User: What chemical problem does a nanobody face on this bacterial response regulator receiver?

Reply: The site combines a helix rich in aliphatic side chains with a neighboring patch of strands and loops, where charged and polar groups lie among hydrophobic ones. A binder has to cover the greasy surfaces while finding partners for the polar groups it buries. Structures and outcomes here are all computed, with each effect on binding judged from a prediction model's assessment of the interface.

User: Here are the sequences, numbered sequentially along each chain rather than by an antibody scheme.

Target: MSLLSKIRTTLTTHKADLSGHPHDDFVDRRRRKRLNALAGSRVLIIDDSKTVCSMLGRMLRQNQYDVAVAYNGETGLRMIKEQLPELIFLDIVLPGINGFQVLRALRKSPMTKNIPVIMISGNAQATEKYYAERIGADDFMKKPFTRADVFHRMETFINNHRRLTRMAS

Starting nanobody, our first baseline: EVQLVESGGGLVQPGGSLRLSCAASGFTFRGYSMSWVRQAPGKGLEWVSYISVSGFRTNYADSVKGRFTISRDNSKNTLYLQMNSLRAEDTASYYCARVSFSTGELDVWGQGTLVTVSS

Predicted structure:
Amino acid sequence: MSLLSKIRTTLTTHKADLSGHPHDDFVDRRRRKRLNALAGSRVLIIDDSKTVCSMLGRMLRQNQYDVAVAYNGETGLRMIKEQLPELIFLDIVLPGINGFQVLRALRKSPMTKNIPVIMISGNAQATEKYYAERIGADDFMKKPFTRADVFHRMETFINNHRRLTRMAS
Amino acid sequence: EVQLVESGGGLVQPGGSLRLSCAASGFTFRGYSMSWVRQAPGKGLEWVSYISVSGFRTNYADSVKGRFTISRDNSKNTLYLQMNSLRAEDTASYYCARVSFSTGELDVWGQGTLVTVSS
């Protein structure tokens, strides 16, 4: 269903609704308060695994992130052109165009070149990590991953204003 | 505080033009696609127009196509609606609305600005 179709459907059956997010701080079992970006920060997951997208999406939403999902690279790039995420989790192996092709496209456009990208891989070999870094990946996360893996990596992209951004190297 | 504030409404004769503005604050405007929605007196909500983050993709309701132009200035956090060749049936309150990143629904609305087209 296209974004425009969702908008039109909303208007035919629904009044405007200003929903708030639950106001909770989640406590990490490591006894340190987890650093999160501002509530509602936009995160896109691009991964063809419904299970990974559901599990990662749930983890992120529990920490008040606003999460969208794409199950292939082409859909991911289209969604990014419509609405700009603040951070992207990007699986390397995708149907159609692969994660490296998606990353390369993002780094060529002025609008998207500065979005933090965490690559996801079932096999994080050193060669794969090196190649990803050379084309502009900001970090690498292997499958399977824990809640701590996810938020530890995201924390490196949170600036003094609690916004997700690429760090200058 | 996430806010959208419309301005530029008023009384105009048929055939006239108006430009509506919507000032956004409290969120990263350039990251969201946006819509204009209108409500004529005693009627339901009618979607008017949509614009993507870059502004290259736009869409219009058939009732306004060719007469209205949506645009945005991301450096000023402002959305615009240029309304030309106005007709009596364009009389409505016009609302600026933000499209939700995750759901595609309109999640933040302005208070509206009234446009009256009358001789």

What happens with Phe101 to Leu in the binder's CDR3?

Reply: The calculation strongly disfavors it. Phe101 lies against the target's Arg42, Val43, Leu44, Asp66, Val67, Ala68, Gln83 and Pro85, whereas the leucine candidate has no reliable predicted pose. Leucine is hydrophobic too, so the ring's size and flat shape probably matter.

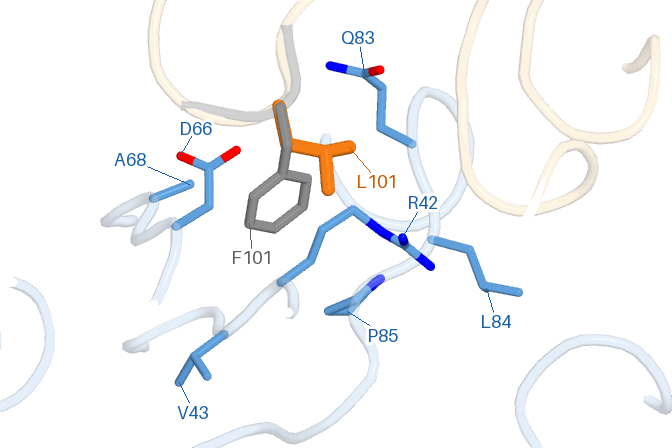
Phe101 to Leu, overlaid on the baseline pose near Arg42, Asp66 and Gln83, with the old side chain gray, the new one orange and target residues blue. Only one of the repeated predictions is pictured each time, with dashes for its possible hydrogen bonds; a bond that most other predictions lack is treated as absent in the text.

User: What about Tyr32 to Lys in CDR1, together with Ser100 to Leu in CDR3?

Reply: This pair is strongly disfavored, and the model cannot place it with confidence. In the baseline, Tyr32 rests against the target's Arg42, and Ser100 makes a backbone hydrogen bond to Gln83. Lysine might repel the arginine, or leucine might crowd the loop, but their effects cannot be separated.

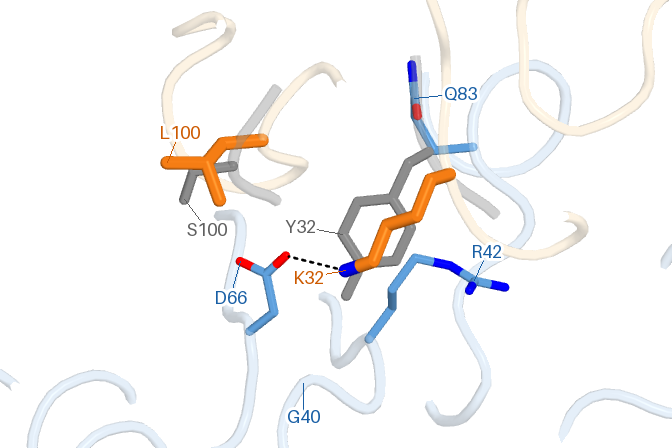
Tyr32 to Lys and Ser100 to Leu, with the target's Arg42, Asp66 and Gln83.

User: And Tyr50 to Trp in CDR2?

Reply: The calculation is essentially indifferent, so tyrosine stays. Tyr50 covers the target's Leu3 and Ile7 and hydrogen-bonds to Glu82. Tryptophan touches all of these and adds Leu4, but loses the hydrogen bond. The extra hydrophobic contact may offset the polar loss.

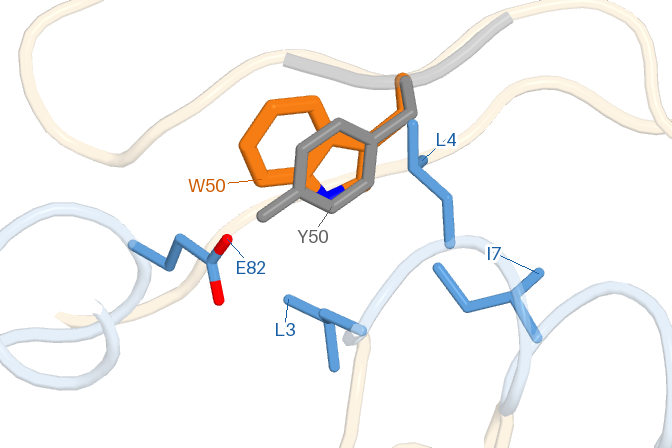
Tyr50 to Trp beside the target's Leu3, Leu4, Ile7 and Glu82.

User: How does Leu106 to Val in CDR3 fare?

Reply: It is heavily disfavored by the calculation. Leu106 meets Ile7 and Leu11 on the target's helix, and with valine no dependable pose emerges. A shorter side chain, branched next to the backbone, may fail to reach the helix or may reshape the loop.

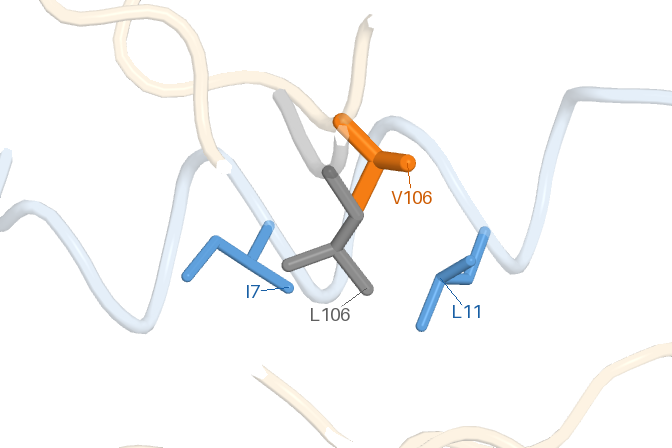
Leu106 to Val with the target's Ile7 and Leu11.

User: Next is Ser102 to Tyr, also in CDR3.

Reply: The calculation disfavors this by a wide margin. Ser102 hydrogen-bonds to the target's Asp66, while the tyrosine candidate's placement is uncertain. Both residues have a hydroxyl, but tyrosine holds it much farther out, on a ring that may not fit beside the target's strands.

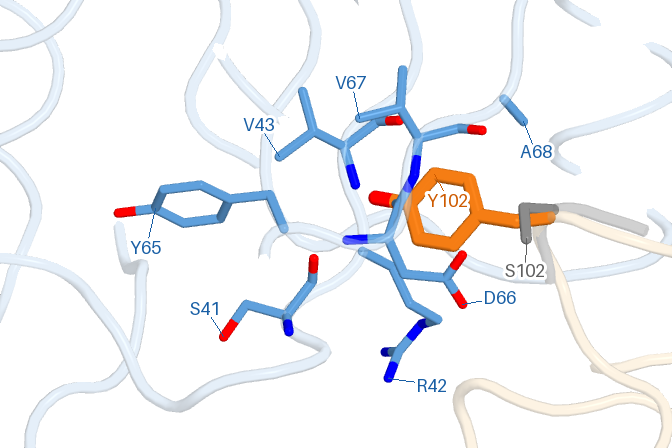
Ser102 to Tyr, overlaid on the baseline pose near the target's Arg42, Tyr65 and Asp66.

User: What does Phe101 to Glu do?

Reply: It is strongly disfavored. The ring's broad contact gives way to a complex the model cannot settle on. Glutamate could in principle pair with the target's Arg42, but it would also bring a charge close to Asp66 and to nonpolar Val43 and Ala68, which is probably costly.

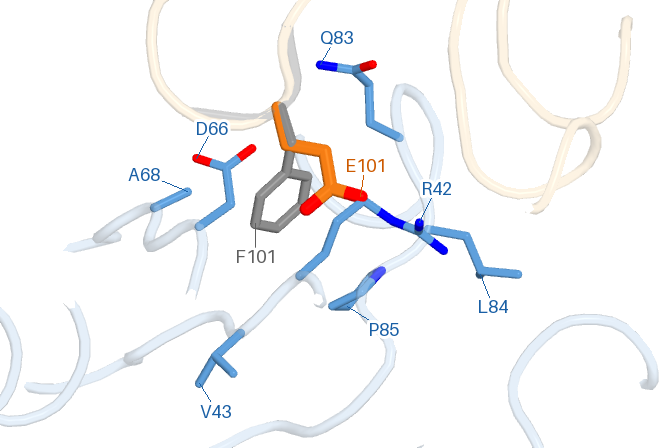
Phe101 to Glu, overlaid on the baseline pose among the target's Arg42, Val43, Asp66 and Ala68.

User: Suppose we combine Ser33 to Ala in CDR1 with Glu105 to Arg in CDR3.

Reply: This candidate is favored by the calculation and becomes the baseline. Ala33 gives up serine's side-chain hydrogen bond to the target's Gln83 but keeps the backbone bond and the packing. Arg105 touches the target's Thr10, as glutamate did. Elsewhere, the binder's framework Leu45 reaches His14, and its Leu106 loses Leu11. These contacts do not clearly explain the gain, and neither substitution can be credited alone.

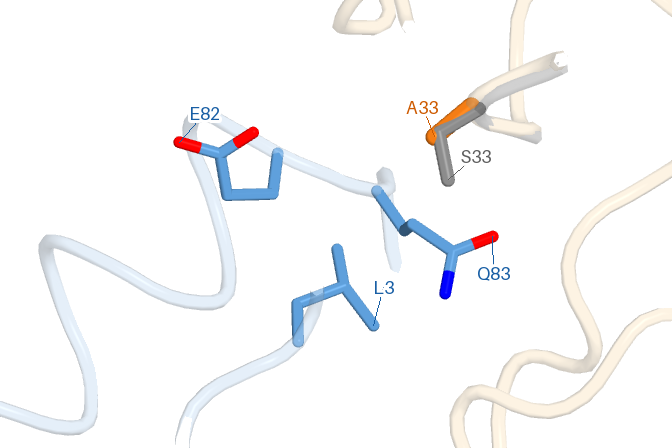
Ser33 to Ala near the target's Leu3, Glu82 and Gln83.

User: On that baseline, what comes of Phe101 to Glu?

Reply: Again the calculation strongly disfavors it. Phenylalanine holds much the same patch as before, apart from Val67, and glutamate still yields no trustworthy pose. The substitutions at 33 and 105 do not appear to make this spot any more hospitable to a carboxylate.

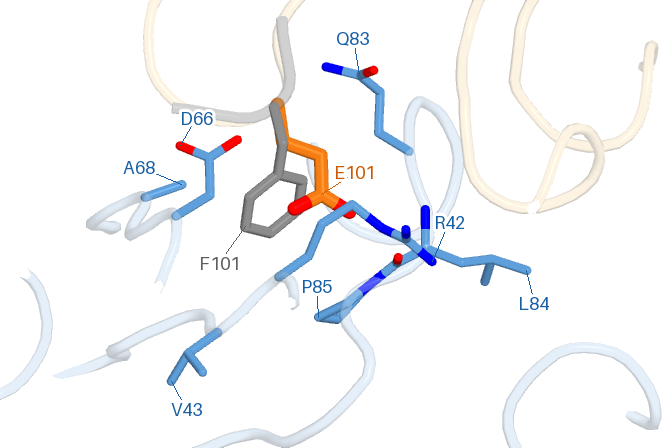
Phe101 to Glu, overlaid on the updated baseline's pose near the target's Arg42, Asp66 and Gln83.

User: How about Ser54 to Asp in CDR2?

Reply: The calculation favors it, so Asp54 joins Ala33 and Arg105 in the baseline. Both serine and aspartate lie against the target's Met111, and the binder's Leu45 loses its contact with His14. The target's Lys81 is nearby and might welcome a negative charge, but no salt bridge is predicted, so that explanation is tentative.

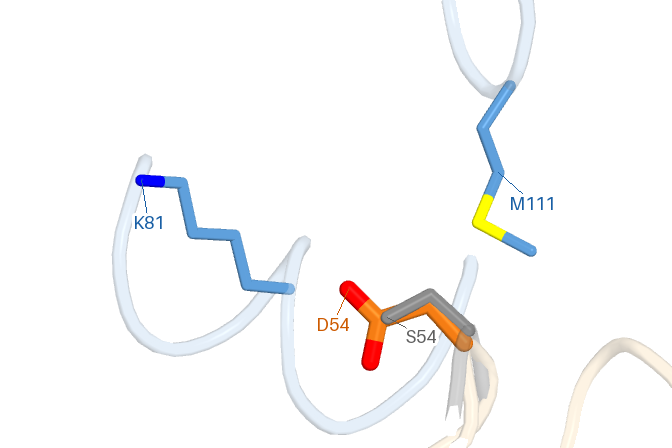
Ser54 to Asp with the target's Lys81 and Met111.

User: What if Arg57 to Lys in CDR2 comes with Phe101 to Ile?

Reply: Together they are sharply disfavored. The baseline has a salt bridge from Arg57 to the target's Glu82, plus the Phe101 packing, and the candidate has no credible pose. Lysine preserves the charge, though with less reach. Losing the ring is a plausible cause, given the leucine result, but this pair does not isolate it.

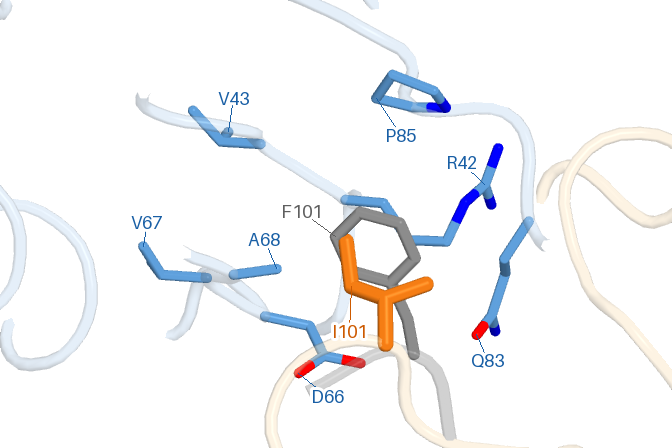
Phe101 to Ile among the target's Arg42, Val43, Asp66 and Gln83.

User: And Phe101 to Met with Gly104 to Glu, both in CDR3?

Reply: The calculation strongly disfavors this combination too. Met101 keeps part of the ring's footprint and makes a backbone hydrogen bond to the target's Gln83, but loses Leu44 and Asp66. Where Gly104 only grazed the helix, glutamate packs against Leu3 and forms a salt bridge with Lys6. Meanwhile, the binder's Ala33 loses its backbone bond to Gln83 and its Val99 leaves Leu3. The new salt bridge apparently cannot make up for the losses, though the blame cannot be divided.

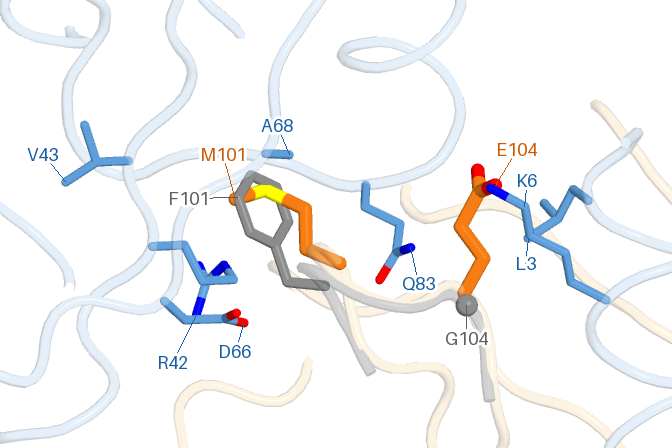
Phe101 to Met and Gly104 to Glu, with the target's Leu3, Lys6, Arg42, Asp66 and Gln83.

User: What is the outcome for Ser52 to Lys in CDR2?

Reply: It is disfavored by the calculation. Ser52 sits against the target's Glu82, and lysine adds a salt bridge to that residue and a contact with Leu3. However, Glu82 loses its hydrogen bond with the binder's Tyr50, its backbone bond with Val53 and its salt bridge with Arg57. The long side chain seems to displace a network worth more than the charge pair it supplies.

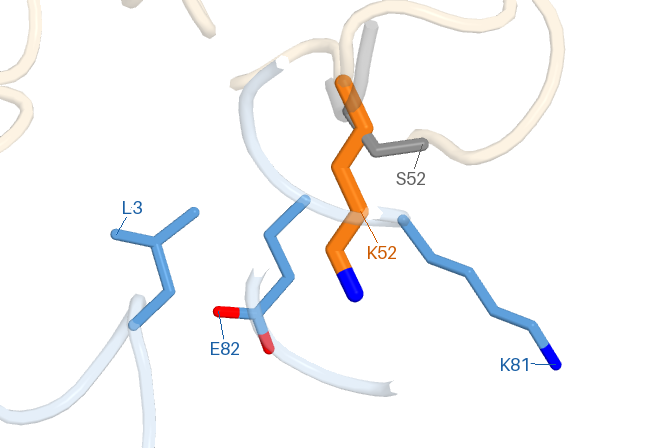
Ser52 to Lys beside the target's Leu3, Lys81 and Glu82.

User: Does Thr28 to Ser in CDR1 change anything?

Reply: The calculation shows no real preference, and threonine is retained. Thr28 hydrogen-bonds to the target's Arg163 in the starting design, but in this baseline it only brushes Arg163 and Arg42, as does serine. A methyl group at the rim probably contributes little.

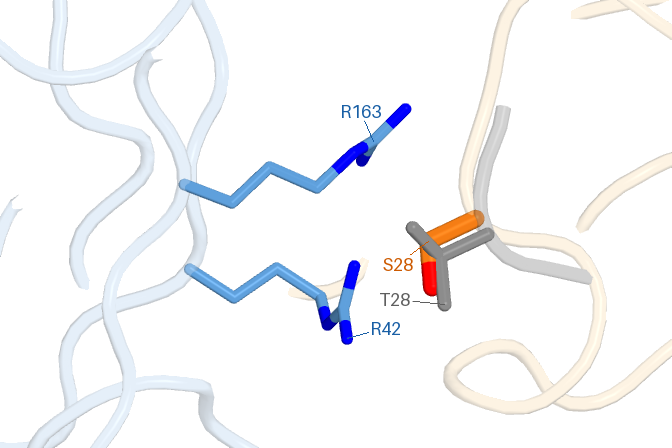
Thr28 to Ser near the target's Arg42 and Arg163.

User: What about Gly31 to Lys, in the same loop?

Reply: That substitution is strongly disfavored. Gly31 makes a backbone-to-backbone hydrogen bond with the target's Leu84. Lysine loses this bond and gains a salt bridge to Glu86, while coming close to the like charge of Arg42. The binder's Ala33 and Val99 also stop packing against Gln83, although Val99 gains a backbone bond to it, and Tyr50 loses its bond to Glu82. Glycine likely allows a close approach that lysine's bulk and charge prevent.

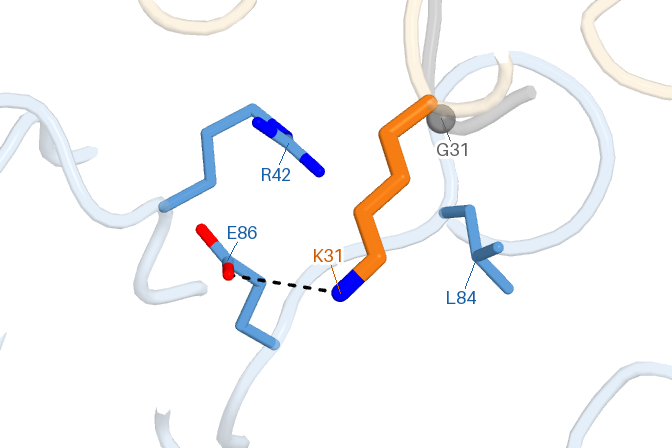
Gly31 to Lys with the target's Arg42, Leu84 and Glu86.

User: How do Gly104 to Lys and Val108 to Ile in CDR3 compare with the baseline?

Reply: They come out about even in the calculation, and neither is carried forward. Lys104 turns glycine's faint touch into packing against the target's Leu3 and Lys6, while position 108 makes no consistent contact with either side chain. The binder's Val99 leaves Leu3 and gains a backbone bond to Gln83, as Ala33 and Ser100 lose theirs. Gains and losses may simply cancel.

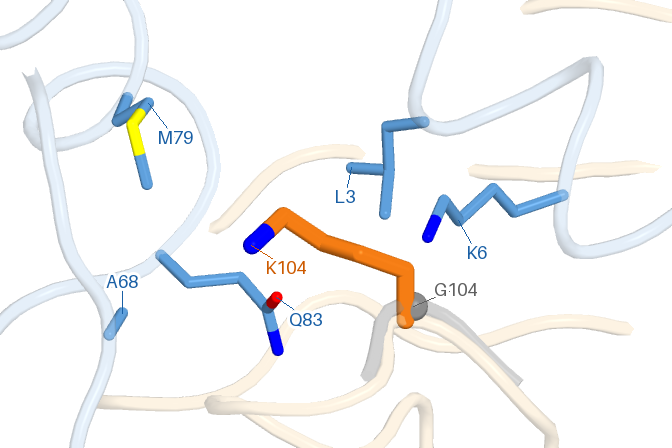
Gly104 to Lys near the target's Leu3, Lys6 and Gln83.

User: Which design comes out best overall?

Reply: The one carrying Ser33 to Ala, Ser54 to Asp and Glu105 to Arg. The calculation strongly favors it over the start, although its interface is predicted with only moderate confidence.

Final nanobody: EVQLVESGGGLVQPGGSLRLSCAASGFTFRGYAMSWVRQAPGKGLEWVSYISVDGFRTNYADSVKGRFTISRDNSKNTLYLQMNSLRAEDTASYYCARVSFSTGRLDVWGQGTLVTVSS

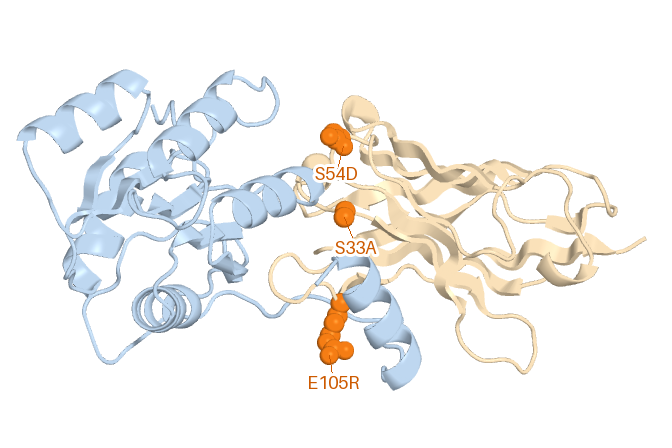
The whole final complex, with the target pale blue, the binder pale orange and the side chains of Ala33, Asp54 and Arg105 as orange spheres.

User: So what does this target want from a binder?

Reply: The predictions favor phenylalanine at binder position 101, spanning the patch around the target's Arg42, Asp66 and Pro85, with a small serine at 102 bonding to Asp66. Every candidate that replaces the ring is strongly disfavored. Along the target's helix, they favor hydrophobic cover from Leu106 and an aromatic residue at 50, in a face that also includes Val99 and framework Val37, Trp47 and Trp109.

Against the target's Glu82, Gln83 and Leu84, they favor compact residues, namely Gly31, Ser52 and Val53, which leave room for backbone hydrogen bonds and for Arg57's salt bridge. Aspartate is preferred at 54, and Ala33 and Arg105 are supported as a pair. The predictions argue against shortening Leu106, putting a bulky ring at 102, or adding a salt bridge at the expense of existing packing and hydrogen bonds.